Designing a minibinder for an Anaerostipes repeat protein

The target is a repeat protein from Anaerostipes, or possibly one domain of it. Its site is made of loops that offer small hydrophobic patches, exposed backbone and acidic side chains.

Target sequence: MSFNPNGGDFTPKTQTVPGGKCAVEPKEPKRKSYIFEGWYYKDENGKEQKWDFETPVHADISLKAAWKKDAGEVNGTAQKENNKIKKKETGDYS

Starting binder, 89 residues: NAHLLAFISLAKLVMAKGLSASTLMMPYKILRRIYLMFKERAKKTKDKNFLRTFARAKNSYGDFQNYVQDVVQADIKAKAAAKKKKNNQ

Co-folded model of the target and the binder:
């Protein structure tokens, strides 16, 4: 079982896991301004699935860290008011 | 925050016991469940004292995760080496 930190600050060591046993969840990597959302793999249909470390391992698996941008977007990006004369109503009615 | 401090102490105690890979798995599962409970609480709380102590607990849990992984991987490697020697006889 191998781990791709996908931008995280370190790569967890590869684990050898006997068939039918569980891997040990490694120390979580960090990525500035991101929230770690778990380790993911592609299933037989190519879909991304979150790995559950309580699941027995039966094949070689490559996991990839998933990251979500830390929420700081609220209104911080919305430039407003002053530049948006939108209240057209103020301009036109008597 | 006595519960977080107790968690940190318990993780260190388990590491000091020198348990075999097989015996270590149950304490590992229990501590993992407890840690996840504190992690969820840390997402919802504004208590600065709790969050500060949780940061310490997170670091200690990381050390515990590394310890468990090292014990388990060393056991797997030792068993694989022993099997290879038998095949060469």
């Amino acid at each position: 079982m191998s781990f791709n930190p996908n931008g995280g600050d370190f790569t967890p060591k590869t684990q050898t896991v006997p068939g039918g046993k569980c891997a040990v969840e490694p120390k979580e990597p960090k990525r500035k301004s991101y929230i770690f959302e778990g380790w993911y793999y592609k299933d037989e249909n190519g879909k991304e699935q979150k790995w559950d470390f309580e699941t027995p391992v039966h094949a070689d698996i490559s996991l990839k860290a998933a990251w979500k941008k830390d929420a700081g977007e609220v209104n911080g990006t919305a430039q407003k008011e002053n530049n948006k004369i939108k209240k057209k109503e103020t301009g036109d009615y008597s | 925050n006595a519960h977080l401090l107790a968690f940190i102490s318990l993780a260190k105690l388990v590491m000091a016991k020198g348990l075999s890979a097989s015996t270590l798995m149950m304490p590992y599962k229990i501590l993992r469940r407890i840690y996840l409970m504190f992690k969820e609480r840390a997402k919802k709380t504004k208590d600065k004292n709790f969050l500060r102590t949780f940061a310490r607990a997170k670091n200690s849990y990381g050390d515990f995760q590394n310890y468990v992984q090292d014990v388990v991987q060393a056991d797997i490697k030792a068993k694989a080496a022993a099997k290879k020697k038998k095949n060469n006889q």

All structures and changes in binding described here are computed, and none is measured in a laboratory.

From helix 2 of the binder, Tyr28 rests on target Val24, Arg32 pairs with target Glu25 and Glu54, and Lys39 pairs with target Glu28. Helix 3 runs from that glutamate, past Val24, to target Thr16 and Pro18. Each variant is made from the working design, the best so far, and compared with it.

1. Is my colleague right that V72T/Q73A should bind more poorly than the starting design? Result: Yes, predicted binding weakens. In helix 3, polar Thr72 only grazes target Val24, where valine sat snugly. Ala73 loses glutamine's packing against target Gln15 and its hydrogen bond to the backbone of target Thr16. Either loss could be responsible.

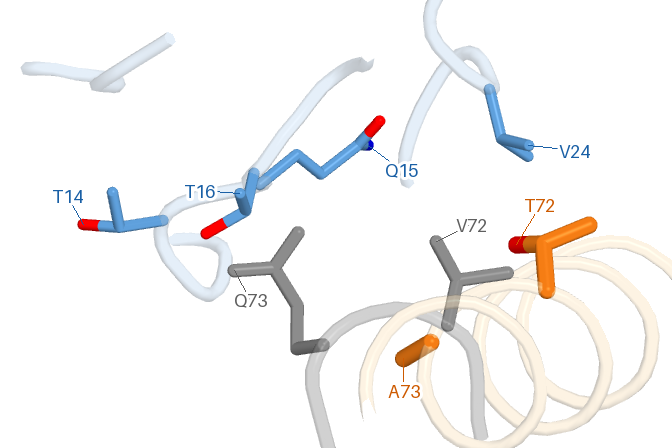
V72T/Q73A near target Gln15, Thr16 and Val24, with old side chains gray, new ones orange and target residues blue. Dashes in these pictures mark polar contacts in a single prediction; the description keeps to bonds found in a majority of the models.

2. Would A11L make a stronger or a weaker candidate? Result: Neither; it is predicted to be equivalent. This helix 1 position makes no lasting contact with the target as alanine or leucine, so the added hydrophobic bulk apparently finds no partner there.

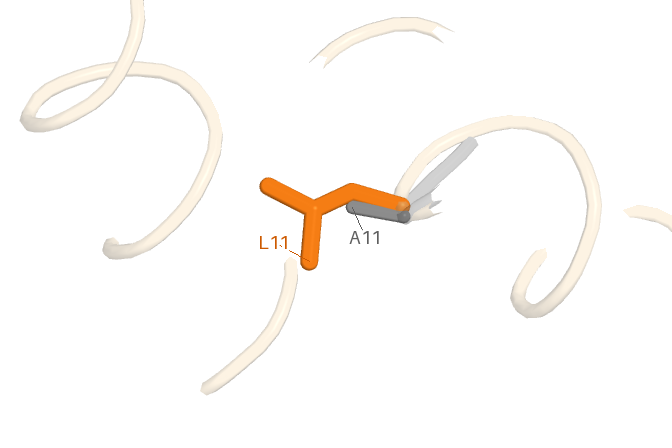
A11L, with the old binder overlaid on the new pose and no target residue close enough to draw.

3. Does N66D/Q69I hold the target more tightly? Result: Seemingly yes, as modelled. Binder position 66 just brushes target Lys27 before and after. Ile69 gives up a hydrogen bond to the backbone of target Lys13, but keeps contact with target Gln15 and Val24 and adds Pro26. A branched hydrocarbon plausibly suits this valine and proline surface, though the swaps are not separated here. Both enter the working design.

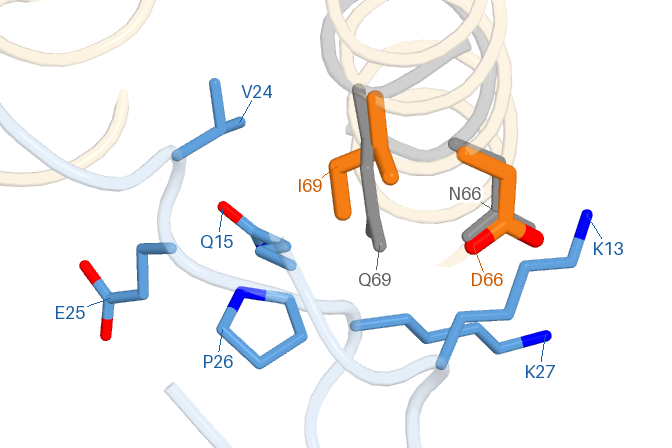
N66D/Q69I with target Lys13, Gln15, Val24, Pro26 and Lys27.

4. Is the binder improved by R32D/K39G/I69F? Result: It appears not; predicted binding worsens greatly. The variant cannot be placed reliably on the target, so its contacts are unknown. Asp32 would bring negative charge toward target Glu25 and Glu54, Gly39 cannot form a salt bridge with target Glu28, and Phe69 may crowd the patch that isoleucine fitted. Any of these might contribute.

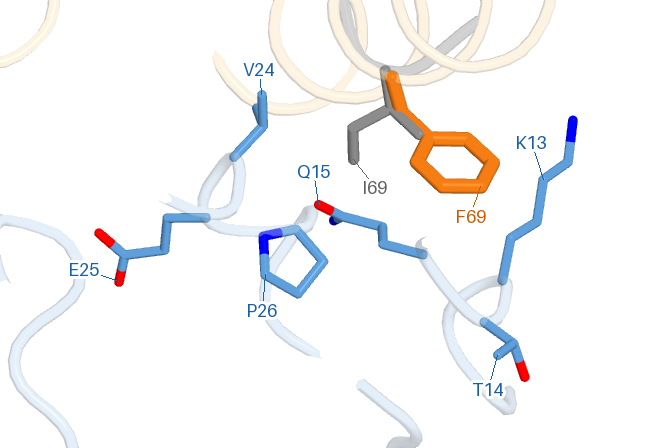
I69F, with the variant overlaid on the earlier design's pose, beside target Gln15, Val24 and Pro26.

5. True or false: Y28F/I69Q would outperform the working design? Result: False; it is predicted to fall far short. Phe28 still lies against target Val24 but has no hydroxyl to bond with the backbone of target Glu25. Gln69 regains its bond to target Lys13 and loses target Pro26, while binder Val72 settles against Val24. The outcome fits a preference for isoleucine at 69, although neither swap is isolated.

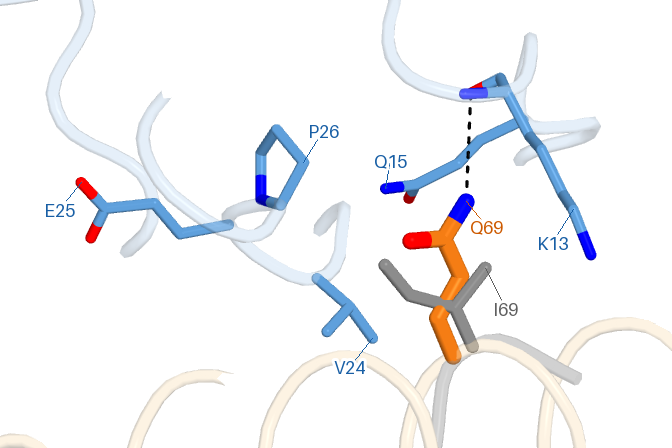
I69Q with target Lys13, Gln15, Val24 and Pro26.

6. My colleague expects F38H to bind more poorly; do you agree? Result: No, it is predicted to bind more strongly. Neither ring at this helix 2 position keeps in touch with the target, so the contacts do not explain the gain. His38 joins the working design.

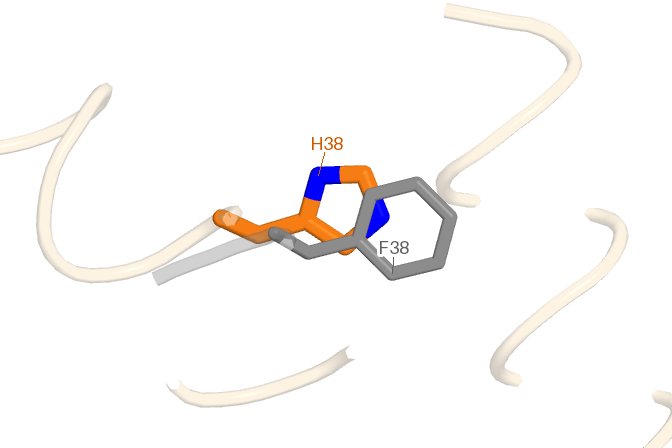
F38H, with no target residue near enough to show.

7. Would E40Q be a stronger or a weaker binder? Result: Neither; the two seem equivalent in the model. The swap removes a negative charge from helix 2, which might look useful against an acidic site, but neither side chain engages the target.

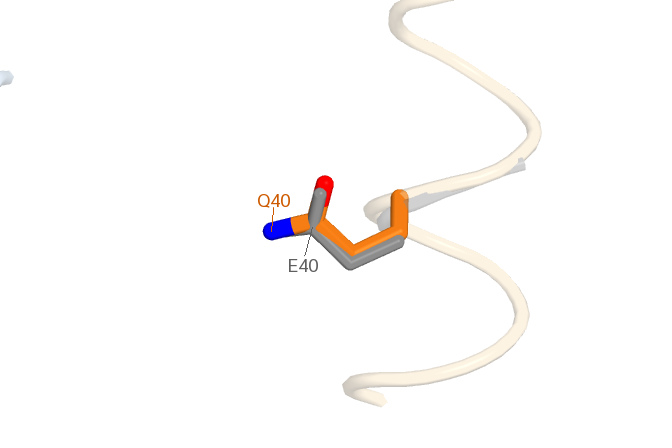
E40Q, with no target residue in drawing range.

8. Does Q65D tighten the binder's hold? Result: Seemingly not; its predicted grip loosens sharply. Gln65, in helix 3, hydrogen bonds to the backbone of target Glu25 and Pro26 and leans on that proline. With aspartate, no dependable binding arrangement emerges. The likely reason is that it is shorter, cannot donate hydrogen bonds, and carries negative charge into an acidic loop.

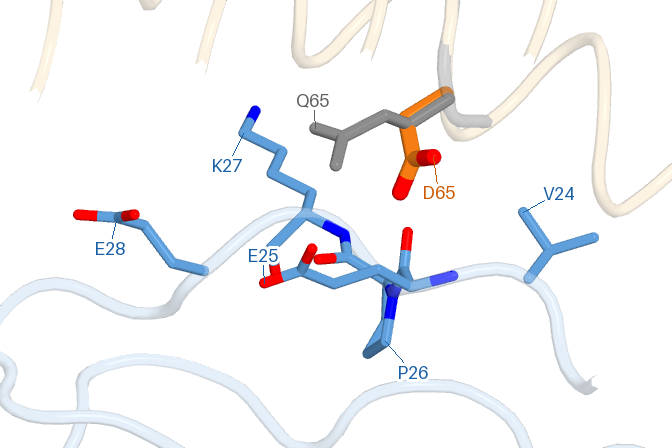
Q65D beside the target stretch from Val24 to Glu28.

9. Does R32H/R52F/I76V improve the binder? Result: It appears not; predicted binding hardly changes. His32 replaces the salt bridges to target Glu25 and Glu54 with a hydrogen bond and packing against Glu25. Val76 still covers target Thr16 and Pro18, binder position 52 stays off the interface, and binder Lys58 gains packing against target Glu28. These contacts may make up for those lost. The working design stands.

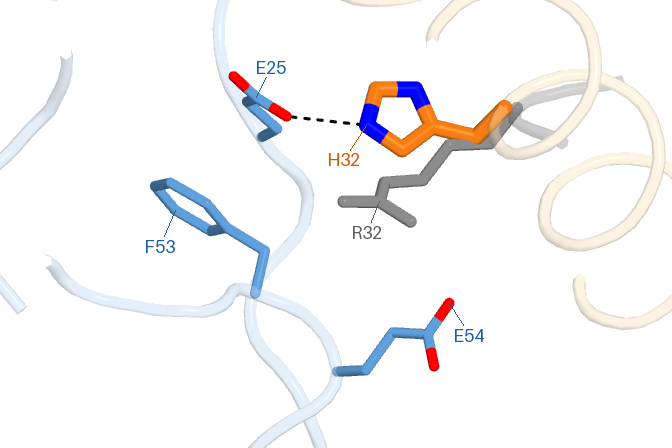
R32H with target Glu25, Phe53 and Glu54.

10. True or false: K39R/V72P/Q73P would beat the working design? Result: False; its computed binding is much poorer. Arg39 preserves the salt bridge with target Glu28, but neither proline engages the target, so the hold of position 73 on target Gln15 and Thr16 disappears. The binder shifts, and its Ile76 leaves target Thr16 and Pro18. Proline lacks the backbone hydrogen a helix needs, so the pair probably distorts helix 3.

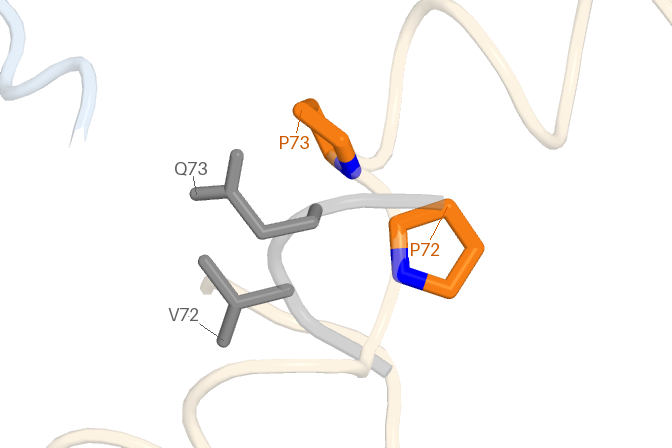
V72P/Q73P, with the old binder overlaid on the new pose and no target residue near enough to draw.

11. Is it true, as my colleague thinks, that N88Q would bind more poorly? Result: No, predicted binding is comparable. The swap lengthens an amide side chain at the far end of helix 3, where neither version has a lasting partner on the target.

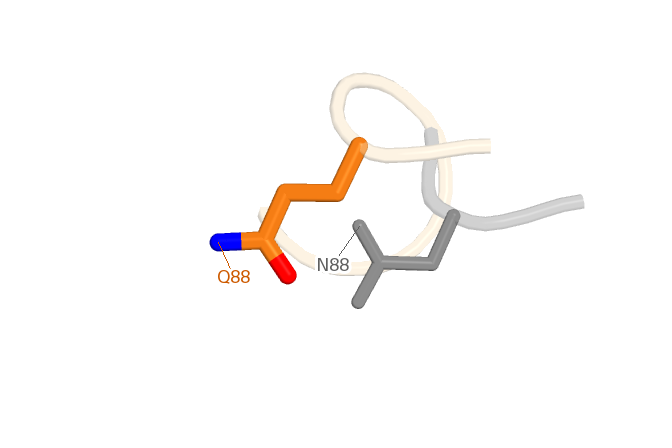
N88Q, with the old binder superimposed on the new pose and no target residue in range.

12. Would R32M/K39Y/R52Y be a stronger or a weaker candidate? Result: Far weaker, the prediction says. Uncharged Met32 and Tyr39 lose the salt bridges to target Glu25, Glu54 and Glu28, while binder position 52 remains out of contact. The binder moves: its Tyr28 leaves target Val24 and Glu25, and its Gln65 loses the bond to target Pro26. A new salt bridge from binder Asp63 to target Lys27 apparently cannot compensate. The original charge pairs may together help position the binder.

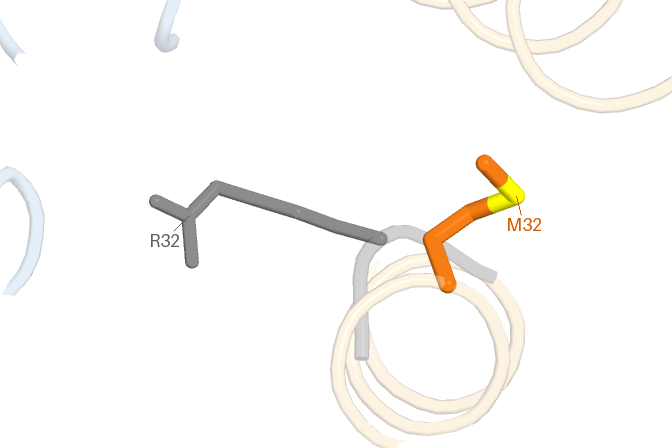
R32M, with the old binder overlaid on the new pose and no target residue close enough to show.

13. Does R32Y/I76A hold on more tightly? Result: Seemingly not; the modelled grip is much looser. Tyr32 trades salt bridges for a hydrogen bond to target Glu25 and packing against target Glu25, Phe53 and Glu54. Ala76 loses target Pro18 and only skims Thr16. As the binder repositions, its Lys58 presses on target Glu28 and its Lys43 approaches the like charge of target Lys50. Since histidine and valine are tolerated at these positions, too much bulk at 32 or too little at 76 could be the cause.

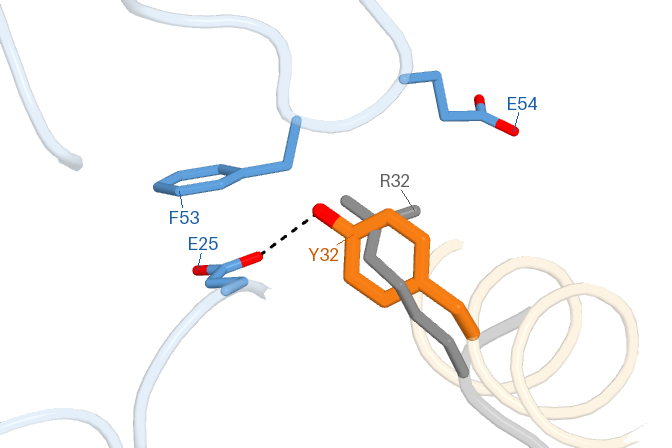
R32Y with target Glu25, Phe53 and Glu54.

14. Is the binder improved by G18K/P27R/K86A? Result: It appears so; predicted binding strengthens. These positions, in a loop, helix 2 and helix 3 respectively, make no persistent target contact before or after. However, binder Met25 now nestles against target Cys22 and Val24. Removing the proline may let helix 2 settle differently, but no single swap can be credited. All three are carried forward.

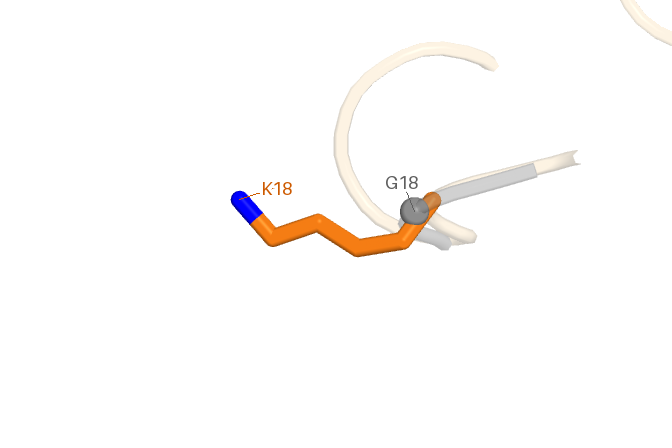
G18K, with no target residue close enough to appear.

15. True or false: Y28Q would outperform the working design? Result: False; the two are predicted to tie. Gln28 stays against target Val24 but loses the hydrogen bond to the backbone of target Glu25. That bond therefore seems dispensable here, which cautions against blaming its loss for the Y28F/I69Q outcome. Tyrosine stays.

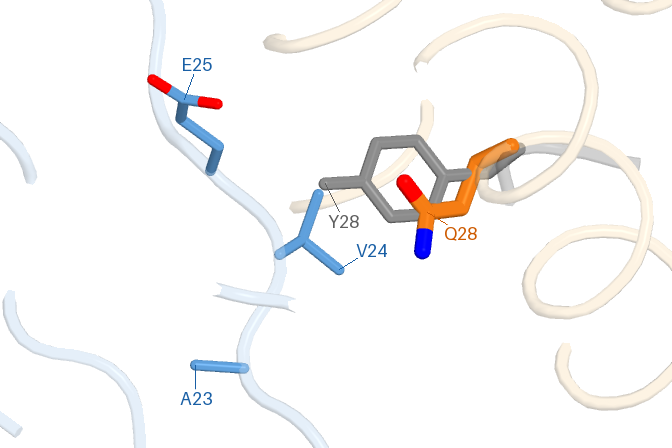
Y28Q with target Ala23, Val24 and Glu25.

16. My colleague expects poorer binding from G62E/Q73K/I76L; what is your opinion? Result: My colleague is right, and the predicted drop is large. Glu62 lies against target Lys27, which glycine scarcely reached, but Lys73 loses target Gln15 and Thr16, and Leu76 keeps only target Pro18. Binder Lys58 also loses its salt bridge to target Glu28, and binder Ile69 parts from target Gln15. Helix 3 seems less well seated, though the swaps cannot be judged separately.

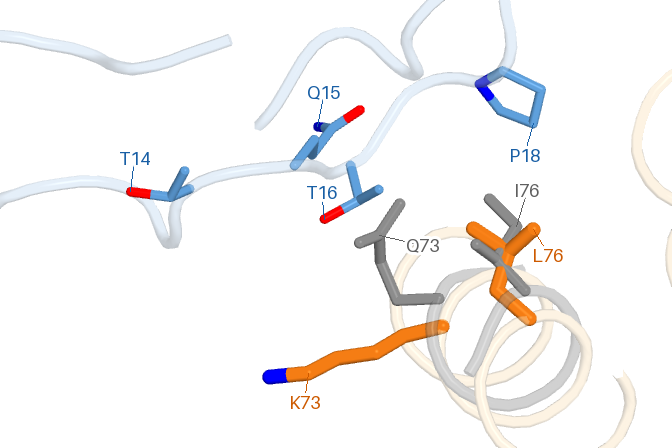
Q73K/I76L with target Gln15, Thr16 and Pro18.

The best design is variant 14, which carries G18K/P27R/F38H/N66D/Q69I/K86A. Its interface is modelled with confidence, and it is predicted to bind far better than the start.

Final sequence: NAHLLAFISLAKLVMAKKLSASTLMMRYKILRRIYLMHKERAKKTKDKNFLRTFARAKNSYGDFQDYVIDVVQADIKAKAAAKKKANNQ

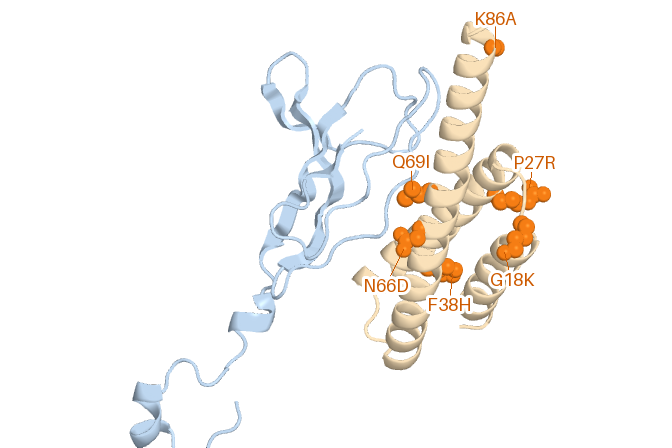
The final complex, with the target pale blue, the binder pale orange and side chains that differ from the start as orange spheres.

What, then, does this target want? The predictions favor hydrophobic cover for target Val24 and its neighbors, supplied by binder Met25, Tyr28, Val68 and Ile69, although glutamine also serves at 28. They favor neutral amides that bond to exposed loop backbone: binder Gln65 above all, and probably Gln73. At binder position 76, isoleucine or valine spans target Thr16 and Pro18.

Around this core, the predictions favor complementary charge. Binder Arg32 pairs with target Glu25 and Glu54, binder Arg33 with Glu54, binder Lys39 and Lys58 with target Glu28, and binder Asp70 with target Lys13. Histidine appears acceptable at 32, and positions outside the interface can also matter.

The clearest thing to avoid is aspartate at 65. On the evidence of combined swaps, the predictions also discourage removing positive charge from both 32 and 39, placing prolines in helix 3, and giving up the contacts at 73 and 76.